# A nanobody against a response regulator receiver protein

The surface this nanobody covered in the models was a helix and the loop just after it, where arginines stood on either side of an exposed leucine. It belonged to a response regulator receiver protein from Desulfotignum, and the sequence may represent just one domain.

Target sequence: MKIILVDDETKFINMLARRLSLRGLDADVAYSGEQALEKAAQTRYDIAVLDMKMPGMSGLALKNKLLKKLPDIKFIFVTGHGGVDKNGNSDLSEEIFLAKPLNIDTLIDTIQQQIHPHK

Starting nanobody: QVQLQESGGGLVQPGGSLRLSCIASGRSLIPYAMGWFRQVPGKERTFVSGIEWESGSTYYVNSVKGRFTISRDRAKNTVYLQMNSLKPEDTAVYYCAADYYNGAENYWGQGTQVTVSS

Here is the predicted structure of the unmutated complex.
Amino acid sequence: MKIILVDDETKFINMLARRLSLRGLDADVAYSGEQALEKAAQTRYDIAVLDMKMPGMSGLALKNKLLKKLPDIKFIFVTGHGGVDKNGNSDLSEEIFLAKPLNIDTLIDTIQQQIHPHK
Amino acid sequence: QVQLQESGGGLVQPGGSLRLSCIASGRSLIPYAMGWFRQVPGKERTFVSGIEWESGSTYYVNSVKGRFTISRDRAKNTVYLQMNSLKPEDTAVYYCAADYYNGAENYWGQGTQVTVSS
């Protein structure tokens, strides 16, 4: 299983990758949507963890571009506050959202549920 | 600064056992987690085992489950890897790693060689 973590807050996303690695979860980091797309051209990812608000390319825009390259990829969105219009966007109604500050145990459980949906 | 010192590597026959130790020292002595990675020449480091420091929850790569056991001694700031039923495929440099909230990257030891050969 291969994970990509996308967030422009470099200190935060590097810490998250570090925490995942010691639980045996292999994750690449990208600091922008463009970098994420470049990495997705070289590596197949099973899960993308996307920050919703990033300069240049939003998490939603990145999701749509990643699906073109990796149609089986699963998504987990991370949001800092209620700037996300979940009720008005049908593309977002099926998505998983986790709030910042992110609980690492919750993220790991969510990742494992995406890969092993039973139990 | 945190310093990690591994020990316990060596040469062993297939089916044998080794116990690796890693002592953490420095200003921040309460990690979030510690664990072990291994590296074969020409390849990237790969995860072997990890342990969460406070909870004691353990994690293993599938190829070592049932053979390796990670543990920690909180009083000594030490993590251990008991390696049983060793196979030639386990031959690698083993690195201790520690995750502290205040760091941007894992702290790493200098590595200890494990060689499994008849």
């Amino acid at each position: 299983m291969k994970i990509i973590l996308v967030d422009d807050e470099t200190k935060f996303i590097n810490m998250l990758a570090r925490r995942l690695s010691l639980r045996g979860l292999d994750a690449d980091v990208a600091y922008s949507g463009e970098q994420a797309l470049e990495k997705a051209a070289q590596t197949r990812y099973d899960i993308a963890v996307l920050d919703m608000k990033m300069p240049g390319m939003s998490g939603l825009a990145l999701k749509n571009k990643l699906l073109k390259k990796l149609p089986d990829i699963k998504f987990i969105f991370v949001t800092g506050h209620g700037g996300v219009d979940k009720n008005g966007n049908s593309d977002l109604s099926e998505e998983i959202f986790l709030a910042k500050p992110l609980n690492i145990d919750t993220l790991i459980d969510t990742i494992q549920q995406q890969i092993h949906p039973h139990k | 600064q945190v310093q990690l010192q591994e020990s316990g590597g060596g040469l062993v026959q297939p089916g044998g056992s080794l116990r690796l130790s890693c002592i953490a020292s420095g200003r921040s002595l309460i990690p979030y987690a510690m664990g072990w990675f291994r590296q074969v020449p020409g390849k990237e480091r790969t995860f072997v085992s990890g342990i969460e420091w406070e909870s004691g929850s353990t994690y293993y790569v599938n190829s070592v489950k049932g053979r390796f056991t990670i543990s920690r001694d909180r009083a000594k700031n030490t993590v251990y890897l008991q390696m049983n039923s060793l196979k030639p495929e386990d031959t690698a440099v083993y690195y201790c790693a520690a995750d502290y909230y205040n760091g941007a990257e894992n702290y790493w030891g200098q590595g200890t060689q494990v060689t499994v050969s008849s």

Residues are numbered sequentially along each chain, without an antibody numbering scheme. Nothing here was measured: the structures were computed, and every verdict on binding was a prediction drawn from a modeled interface.

The starting nanobody met the target's Arg18, Arg19, Ser21, Leu22, Arg23 and Gly24 with all three CDR loops and two framework phenylalanines. Each mutant added one substitution to the current lead, initially this starting design, and was compared with it.

## 1. Gly35 to Trp

Changing Gly35 to Trp in CDR1 gave a mutant that ranked far worse. The glycine had only grazed the target's Leu22, and with tryptophan the complex could not be modeled with confidence. Glycine has no side chain, so there was probably no room for a large ring here.

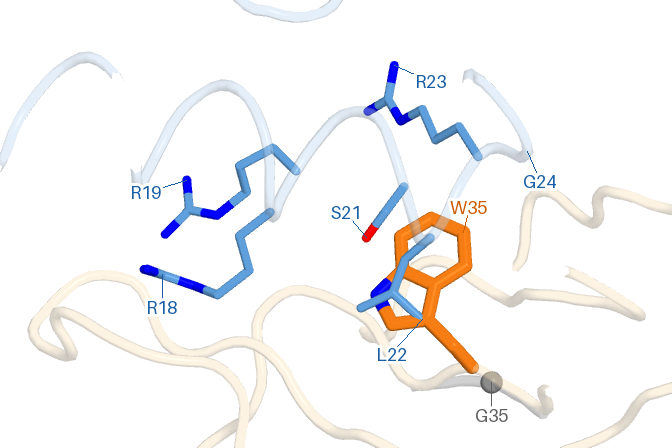
Gly35 to Trp laid onto the earlier pose near target Arg18, Leu22 and Arg23, with the old residue gray, the new one orange and the target's residues blue. These views use one predicted model apiece and draw its polar contacts as dashes; the text counts only contacts that most of the models share.

## 2. Asp99 to Ile

With Asp99 to Ile in CDR3, predicted affinity fell steeply. The aspartate had formed salt bridges with the target's Arg18 and Arg19 and rested against Leu22. Isoleucine yielded no reliable pose, which suggested that a hydrophobic side chain could not replace a negative charge among these arginines.

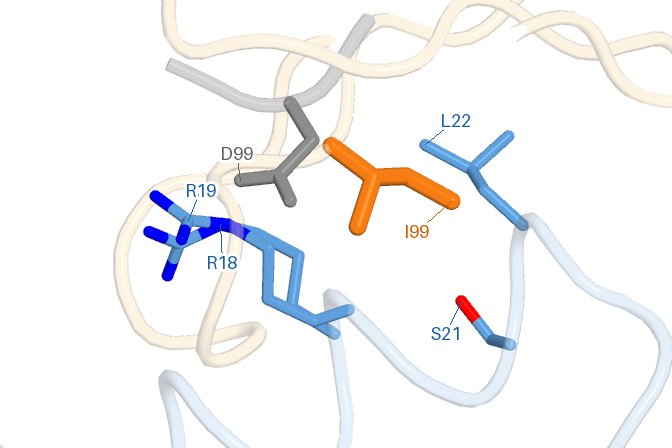
Asp99 to Ile laid onto the earlier pose, with target Arg18, Arg19 and Leu22.

## 3. Asn106 to Asp

Asn106 to Asp, also in CDR3, left the ranking about where it was. Asparagine had lain against the target's Arg18 and hydrogen-bonded to Ser21, whereas aspartate made a salt bridge with Arg18 and touched Met15. The pose shifted, adding some contacts but costing the binder's Tyr32 its hold on target Arg19 and Arg23. Gains and losses may have canceled, and the starting design remained the current lead.

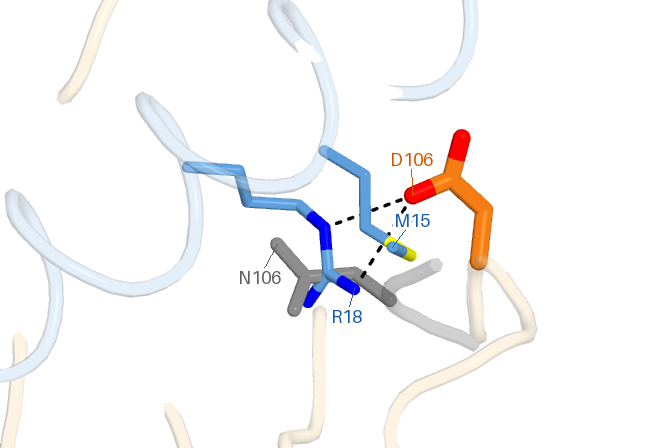
Asn106 to Asp beside target Met15 and Arg18, with the old binder laid onto the new pose.

## 4. Glu52 to Ile

The CDR2 mutant Glu52 to Ile was expected to be a stronger binder, and became the current lead. Glutamate had made a salt bridge with the target's Arg23, but it also sat near the target's negatively charged Asp105. Isoleucine gave up the bridge and kept the packing against Arg23, whose hydrocarbon stem can accept a nonpolar neighbor. Relief from repulsion plausibly outweighed the lost bridge.

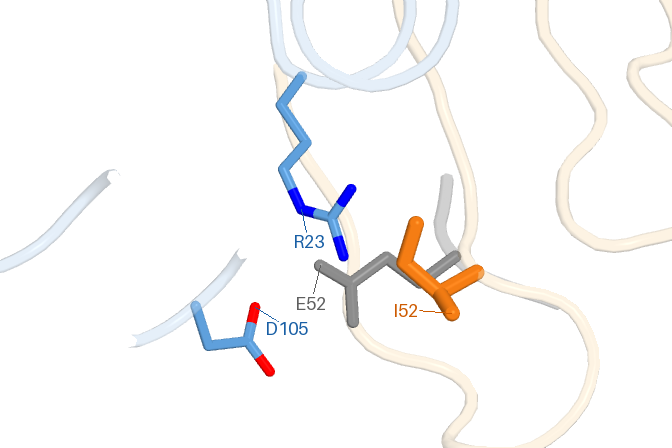
Glu52 to Ile, with target Arg23 and Asp105.

## 5. Glu105 to Leu

Replacing the binder's Glu105 with Leu in CDR3 produced a mutant that came out behind in the prediction. Both side chains merely brushed the target's Arg18, and the binder's Tyr100 even gained a backbone hydrogen bond to Arg19. The contacts did not explain the decline, though an acid may have helped at a distance near so positive a surface.

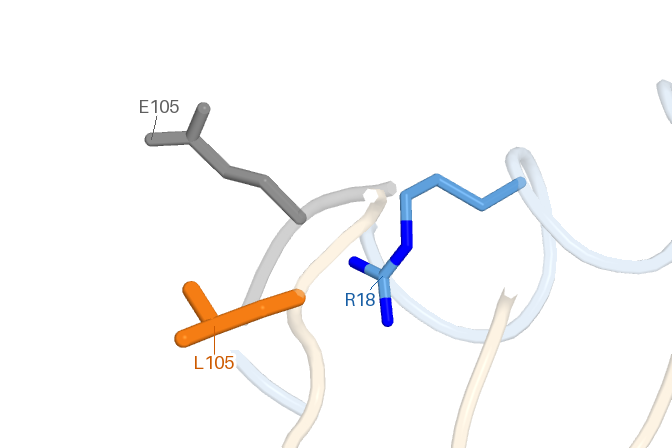
Binder Glu105 to Leu near target Arg18, with the old binder laid onto the new pose.

## 6. Ala33 to Trp

Ala33 to Trp in CDR1 ranked much worse. Alanine's methyl group had sat directly against the target's Leu22, and tryptophan left the model without a dependable binding pose. The likely reading was a fit already too close for a bulky ring.

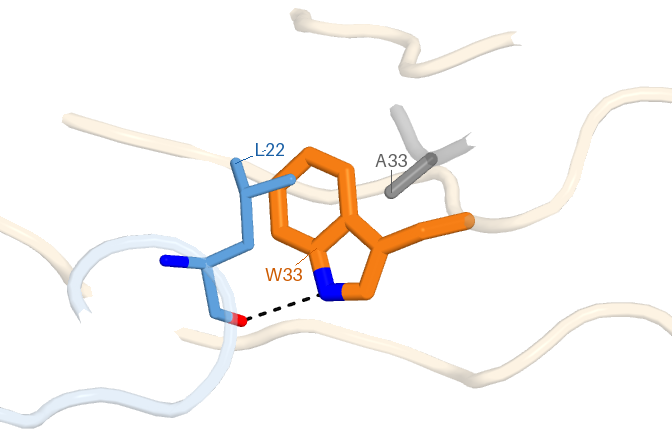
Ala33 to Trp, with target Leu22.

## 7. Tyr32 to Arg

Next door, Tyr32 to Arg lowered predicted affinity sharply. Tyrosine had leaned on the target's Arg19 and hydrogen-bonded to Arg23. The new arginine found a salt bridge with target Asp105, but brought its positive charge close to both Arg19 and Arg23, and the binder's Tyr59 lost a hydrogen bond to Arg23. Repulsion and lost contacts apparently cost more than the bridge returned.

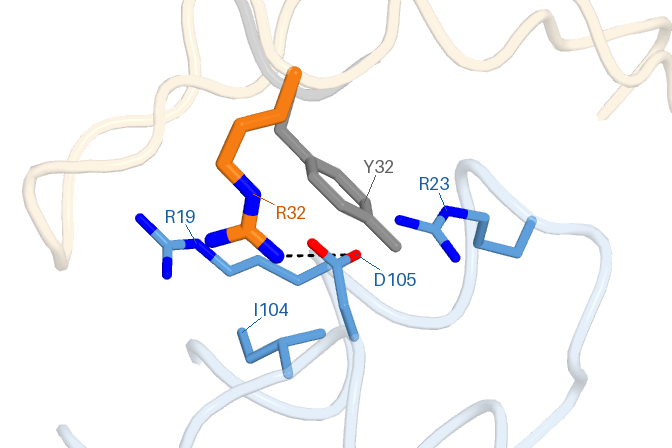
Tyr32 to Arg among target Arg19, Arg23 and Asp105, with the old binder laid onto the new pose.

## 8. Asn106 to Leu

Asn106 to Leu came out ahead in the prediction and was carried forward alongside Ile52. In the current lead, asparagine had made only glancing contact with the target's Arg18, Ser21 and Leu22. Leucine settled against Arg18 and Leu22, although the binder's Tyr59 again lost its hydrogen bond to Arg23. Since aspartate here had brought no gain, this spot seemed to reward nonpolar packing more than charge pairing.

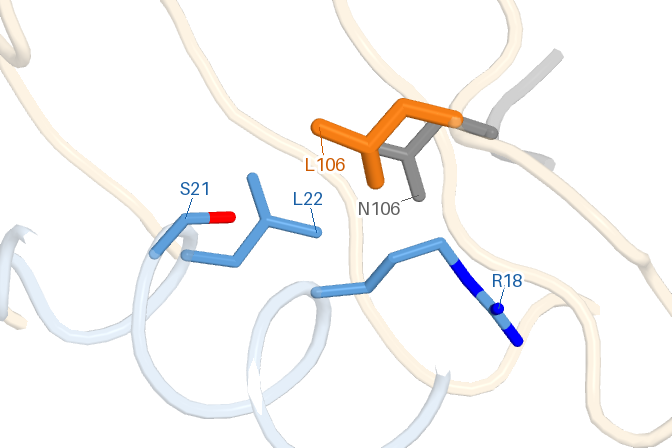
Asn106 to Leu, with target Arg18, Ser21 and Leu22.

## 9. Asp99 to Tyr

The mutant carrying Asp99 to Tyr was expected to be a far weaker binder. Aspartate had still bridged the target's Arg18 and Arg19 beside Leu22, and with tyrosine no trustworthy pose emerged. Aromatic rings can stack on arginine, but like isoleucine, tyrosine removed the charge and added bulk, and either could have been responsible.

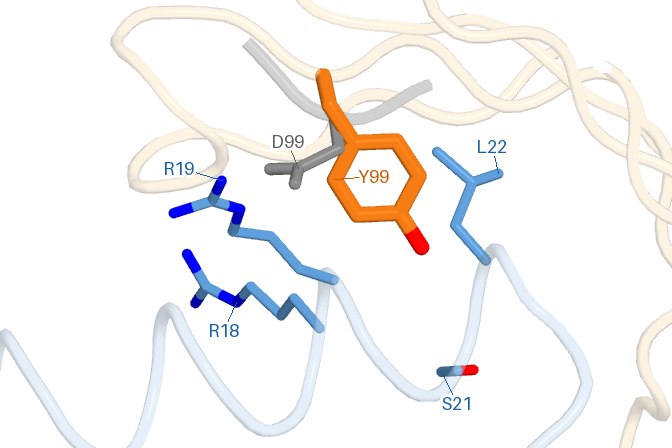
Asp99 to Tyr, with target Arg18, Arg19 and Leu22.

## 10. Met34 to Ile

Met34 to Ile in CDR1 made no appreciable difference to predicted affinity, and methionine was kept. Each residue had only marginal contact with the target's Leu22. This position usually points into a nanobody's core, where a hydrophobic residue of similar size may be tolerated.

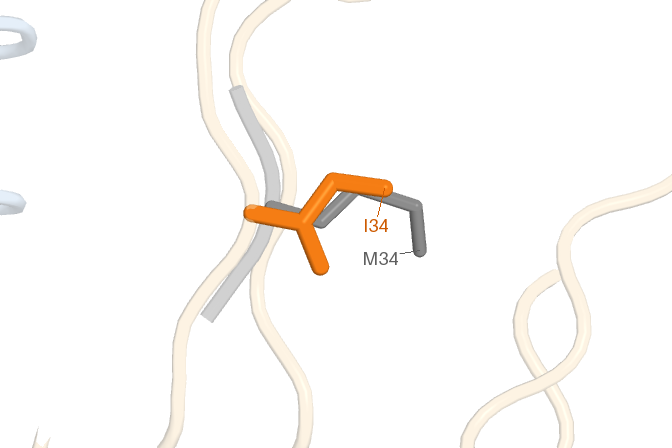
Met34 to Ile, with no target residue close enough to be drawn.

## 11. Tyr32 to Thr

With Tyr32 to Thr, predicted affinity rose, and the substitution joined Ile52 and Leu106 in the current lead. Threonine kept a hydrogen bond to the target's Arg23 but no longer packed against Arg19.

The pose shifted as well. The binder's Ala33 reached Arg23, while in the framework Phe37 traded the target's Ser21 for Arg18, and Phe47 left Arg23 and Gly24 and picked up Ser21. A small, neutral hydroxyl side chain may have let the nanobody seat itself better, without the repulsion that arginine had introduced.

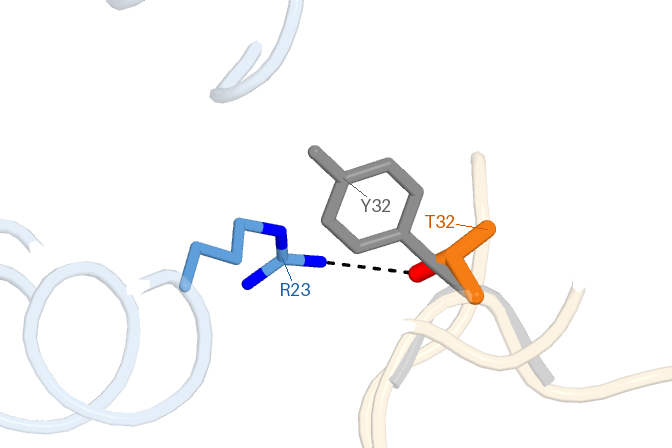
Tyr32 to Thr beside target Arg23, with the old binder laid onto the new pose.

## 12. Leu29 to Gly

Leu29 to Gly in CDR1 ranked about level with the current lead and was not kept. Neither residue made lasting contact with the target, which probably explained why removing the whole side chain mattered so little.

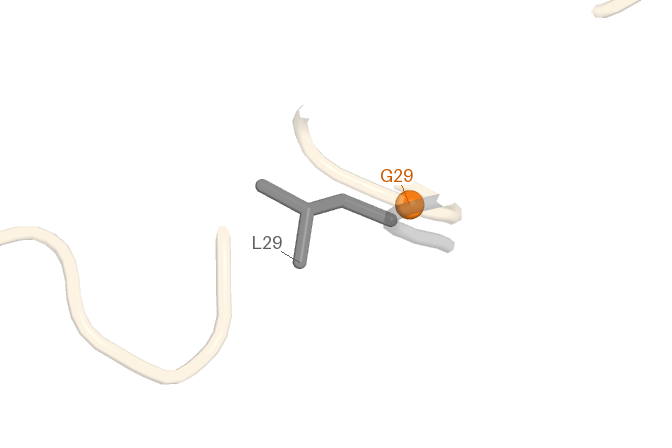
Leu29 to Gly, with no target residue near enough to appear.

## 13. Ile52 to Glu

Ile52 to Glu, restoring the original CDR2 residue, came out far behind in the prediction. Both side chains packed against the target's Arg23, but this time glutamate formed no salt bridge. The packing alone did not explain so large a drop; an unpaired charge at the interface was a plausible cause. In both backgrounds, the prediction preferred isoleucine.

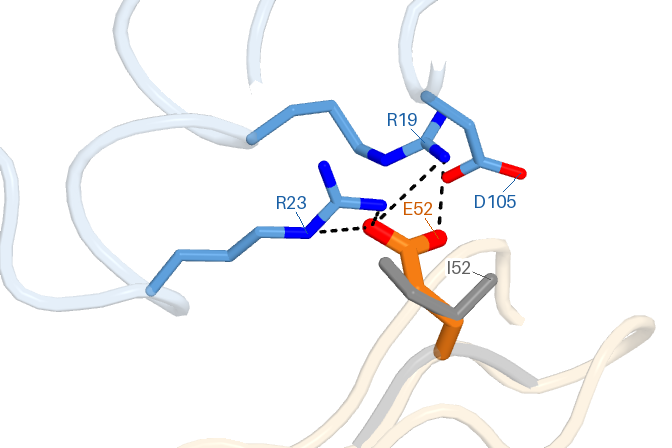
Ile52 to Glu near target Arg19, Arg23 and Asp105, with the old binder laid onto the new pose.

## 14. Asp99 to Tyr

Made on the Thr32 lead, Asp99 to Tyr again ranked far worse. In the shifted pose, aspartate had packed and formed salt bridges with the target's Arg19 and Arg23, and tyrosine once more gave no credible complex. The partners had changed, but the preference for a small acid seemed to persist.

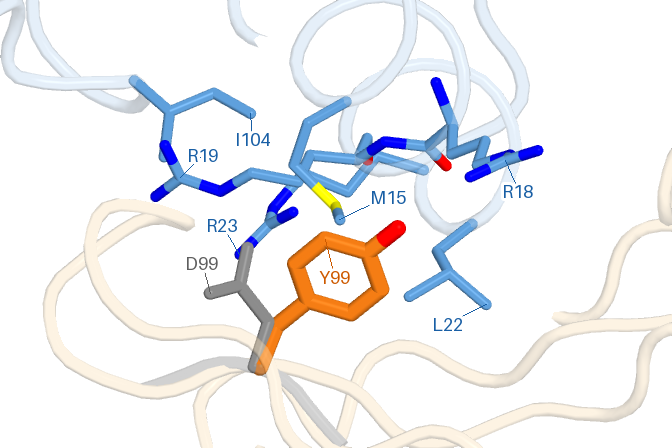
Asp99 to Tyr laid onto the earlier pose, with target Arg18, Arg19 and Arg23.

## 15. Tyr59 to Leu

Predicted affinity dropped a long way with Tyr59 to Leu in CDR2. Tyrosine had covered the target's Arg23 and Gly24, while leucine reached only Gly24. Despite new contacts from CDR3, the binder's Ala33, Phe37 and Asp99 lost their packing on target Arg23, Leu22 and Arg19, respectively. The flat ring may have braced the wider interface.

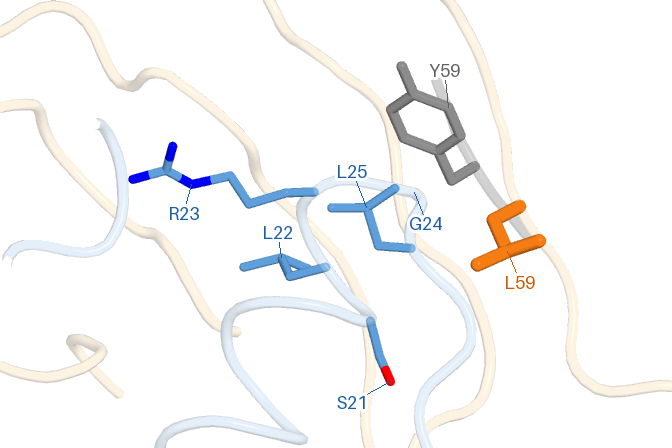
Tyr59 to Leu, with target Leu22, Arg23 and Gly24.

## 16. Tyr59 to Arg

Tyr59 to Arg was expected to be a weaker binder than the current lead. Arginine kept contact with the target's Gly24, hydrogen-bonded to the backbone of Ser21 and made a salt bridge with Asp26, and the binder's Glu44 gained a bridge to Arg18. As with leucine, however, this position lost Arg23, and the binder's Phe37 and Asp99 lost packing on Leu22 and Arg19. The new polar contacts seemed to compensate only in part.

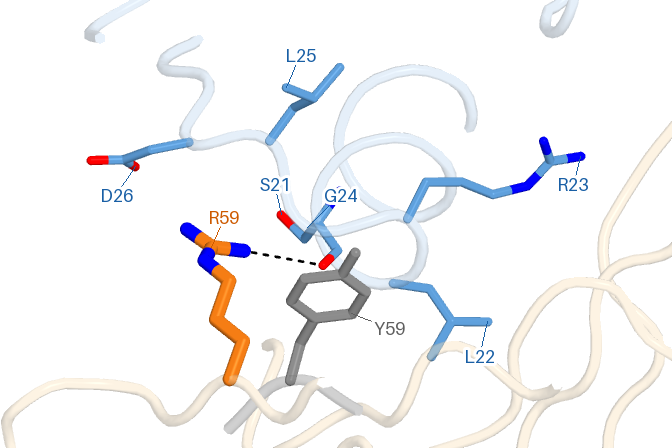
Tyr59 to Arg, with target Ser21, Arg23, Gly24 and Asp26.

## 17. Met34 to Val

Met34 to Val ranked worse. Valine, like methionine, scarcely touched the target's Leu22, yet the pose moved. The binder's Thr32 and Ala33 lost Arg23 and Phe37 lost Arg18, while Phe47 regained Arg23 and Gly24 and Asp99 regained its bridge to Arg18. Valine is smaller than the tolerated isoleucine and may have supported CDR1 less well from within.

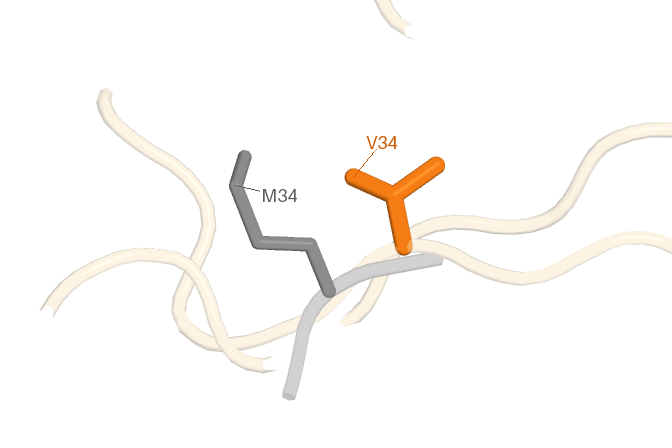
Met34 to Val, with no target residue within drawing range.

## What this target wants from a binder

The best design combined Tyr32 to Thr, Glu52 to Ile and Asn106 to Leu. It ranked far better than the start, and its interface was predicted with confidence.

Final nanobody: QVQLQESGGGLVQPGGSLRLSCIASGRSLIPTAMGWFRQVPGKERTFVSGIIWESGSTYYVNSVKGRFTISRDRAKNTVYLQMNSLKPEDTAVYYCAADYYNGAELYWGQGTQVTVSS

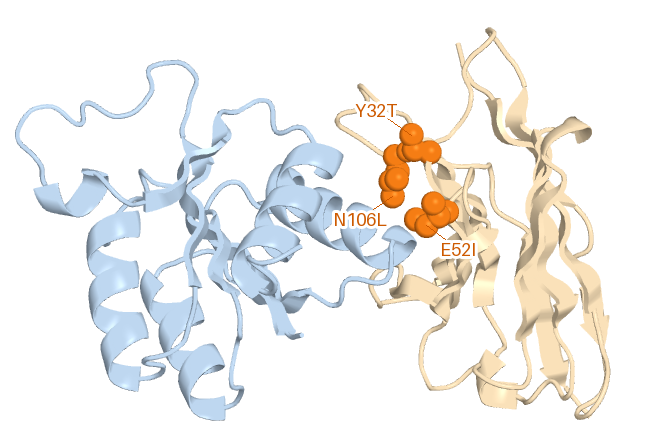
The final complex, with the target pale blue, the binder pale orange and the side chains that differ from the start as orange spheres.

The predictions favored a well-placed acid surrounded by close, mostly nonpolar packing. The binder's Asp99 supplied the charge, pairing with target Arg19 and Arg23. Around Arg23, they favored a small hydroxyl side chain at binder position 32, a hydrophobic one at 52 and an aromatic ring at 59. Leucine suited binder position 106, where it lay against target Met15, Arg18, Arg19 and Leu22. The framework's Phe37, Phe47 and Trp108 covered target Arg18, Ser21 and Leu22 between them, though they were never varied.

The predictions argued against bulky rings at binder positions 33 and 35, a positive charge at 32, an acid at 52, valine at 34, and replacing Asp99 or Glu105 with the uncharged residues tried. Above all, they did not reward salt bridges for their own sake: a new bridge brought no predicted gain when it came with nearby like charges or lost packing on the helix.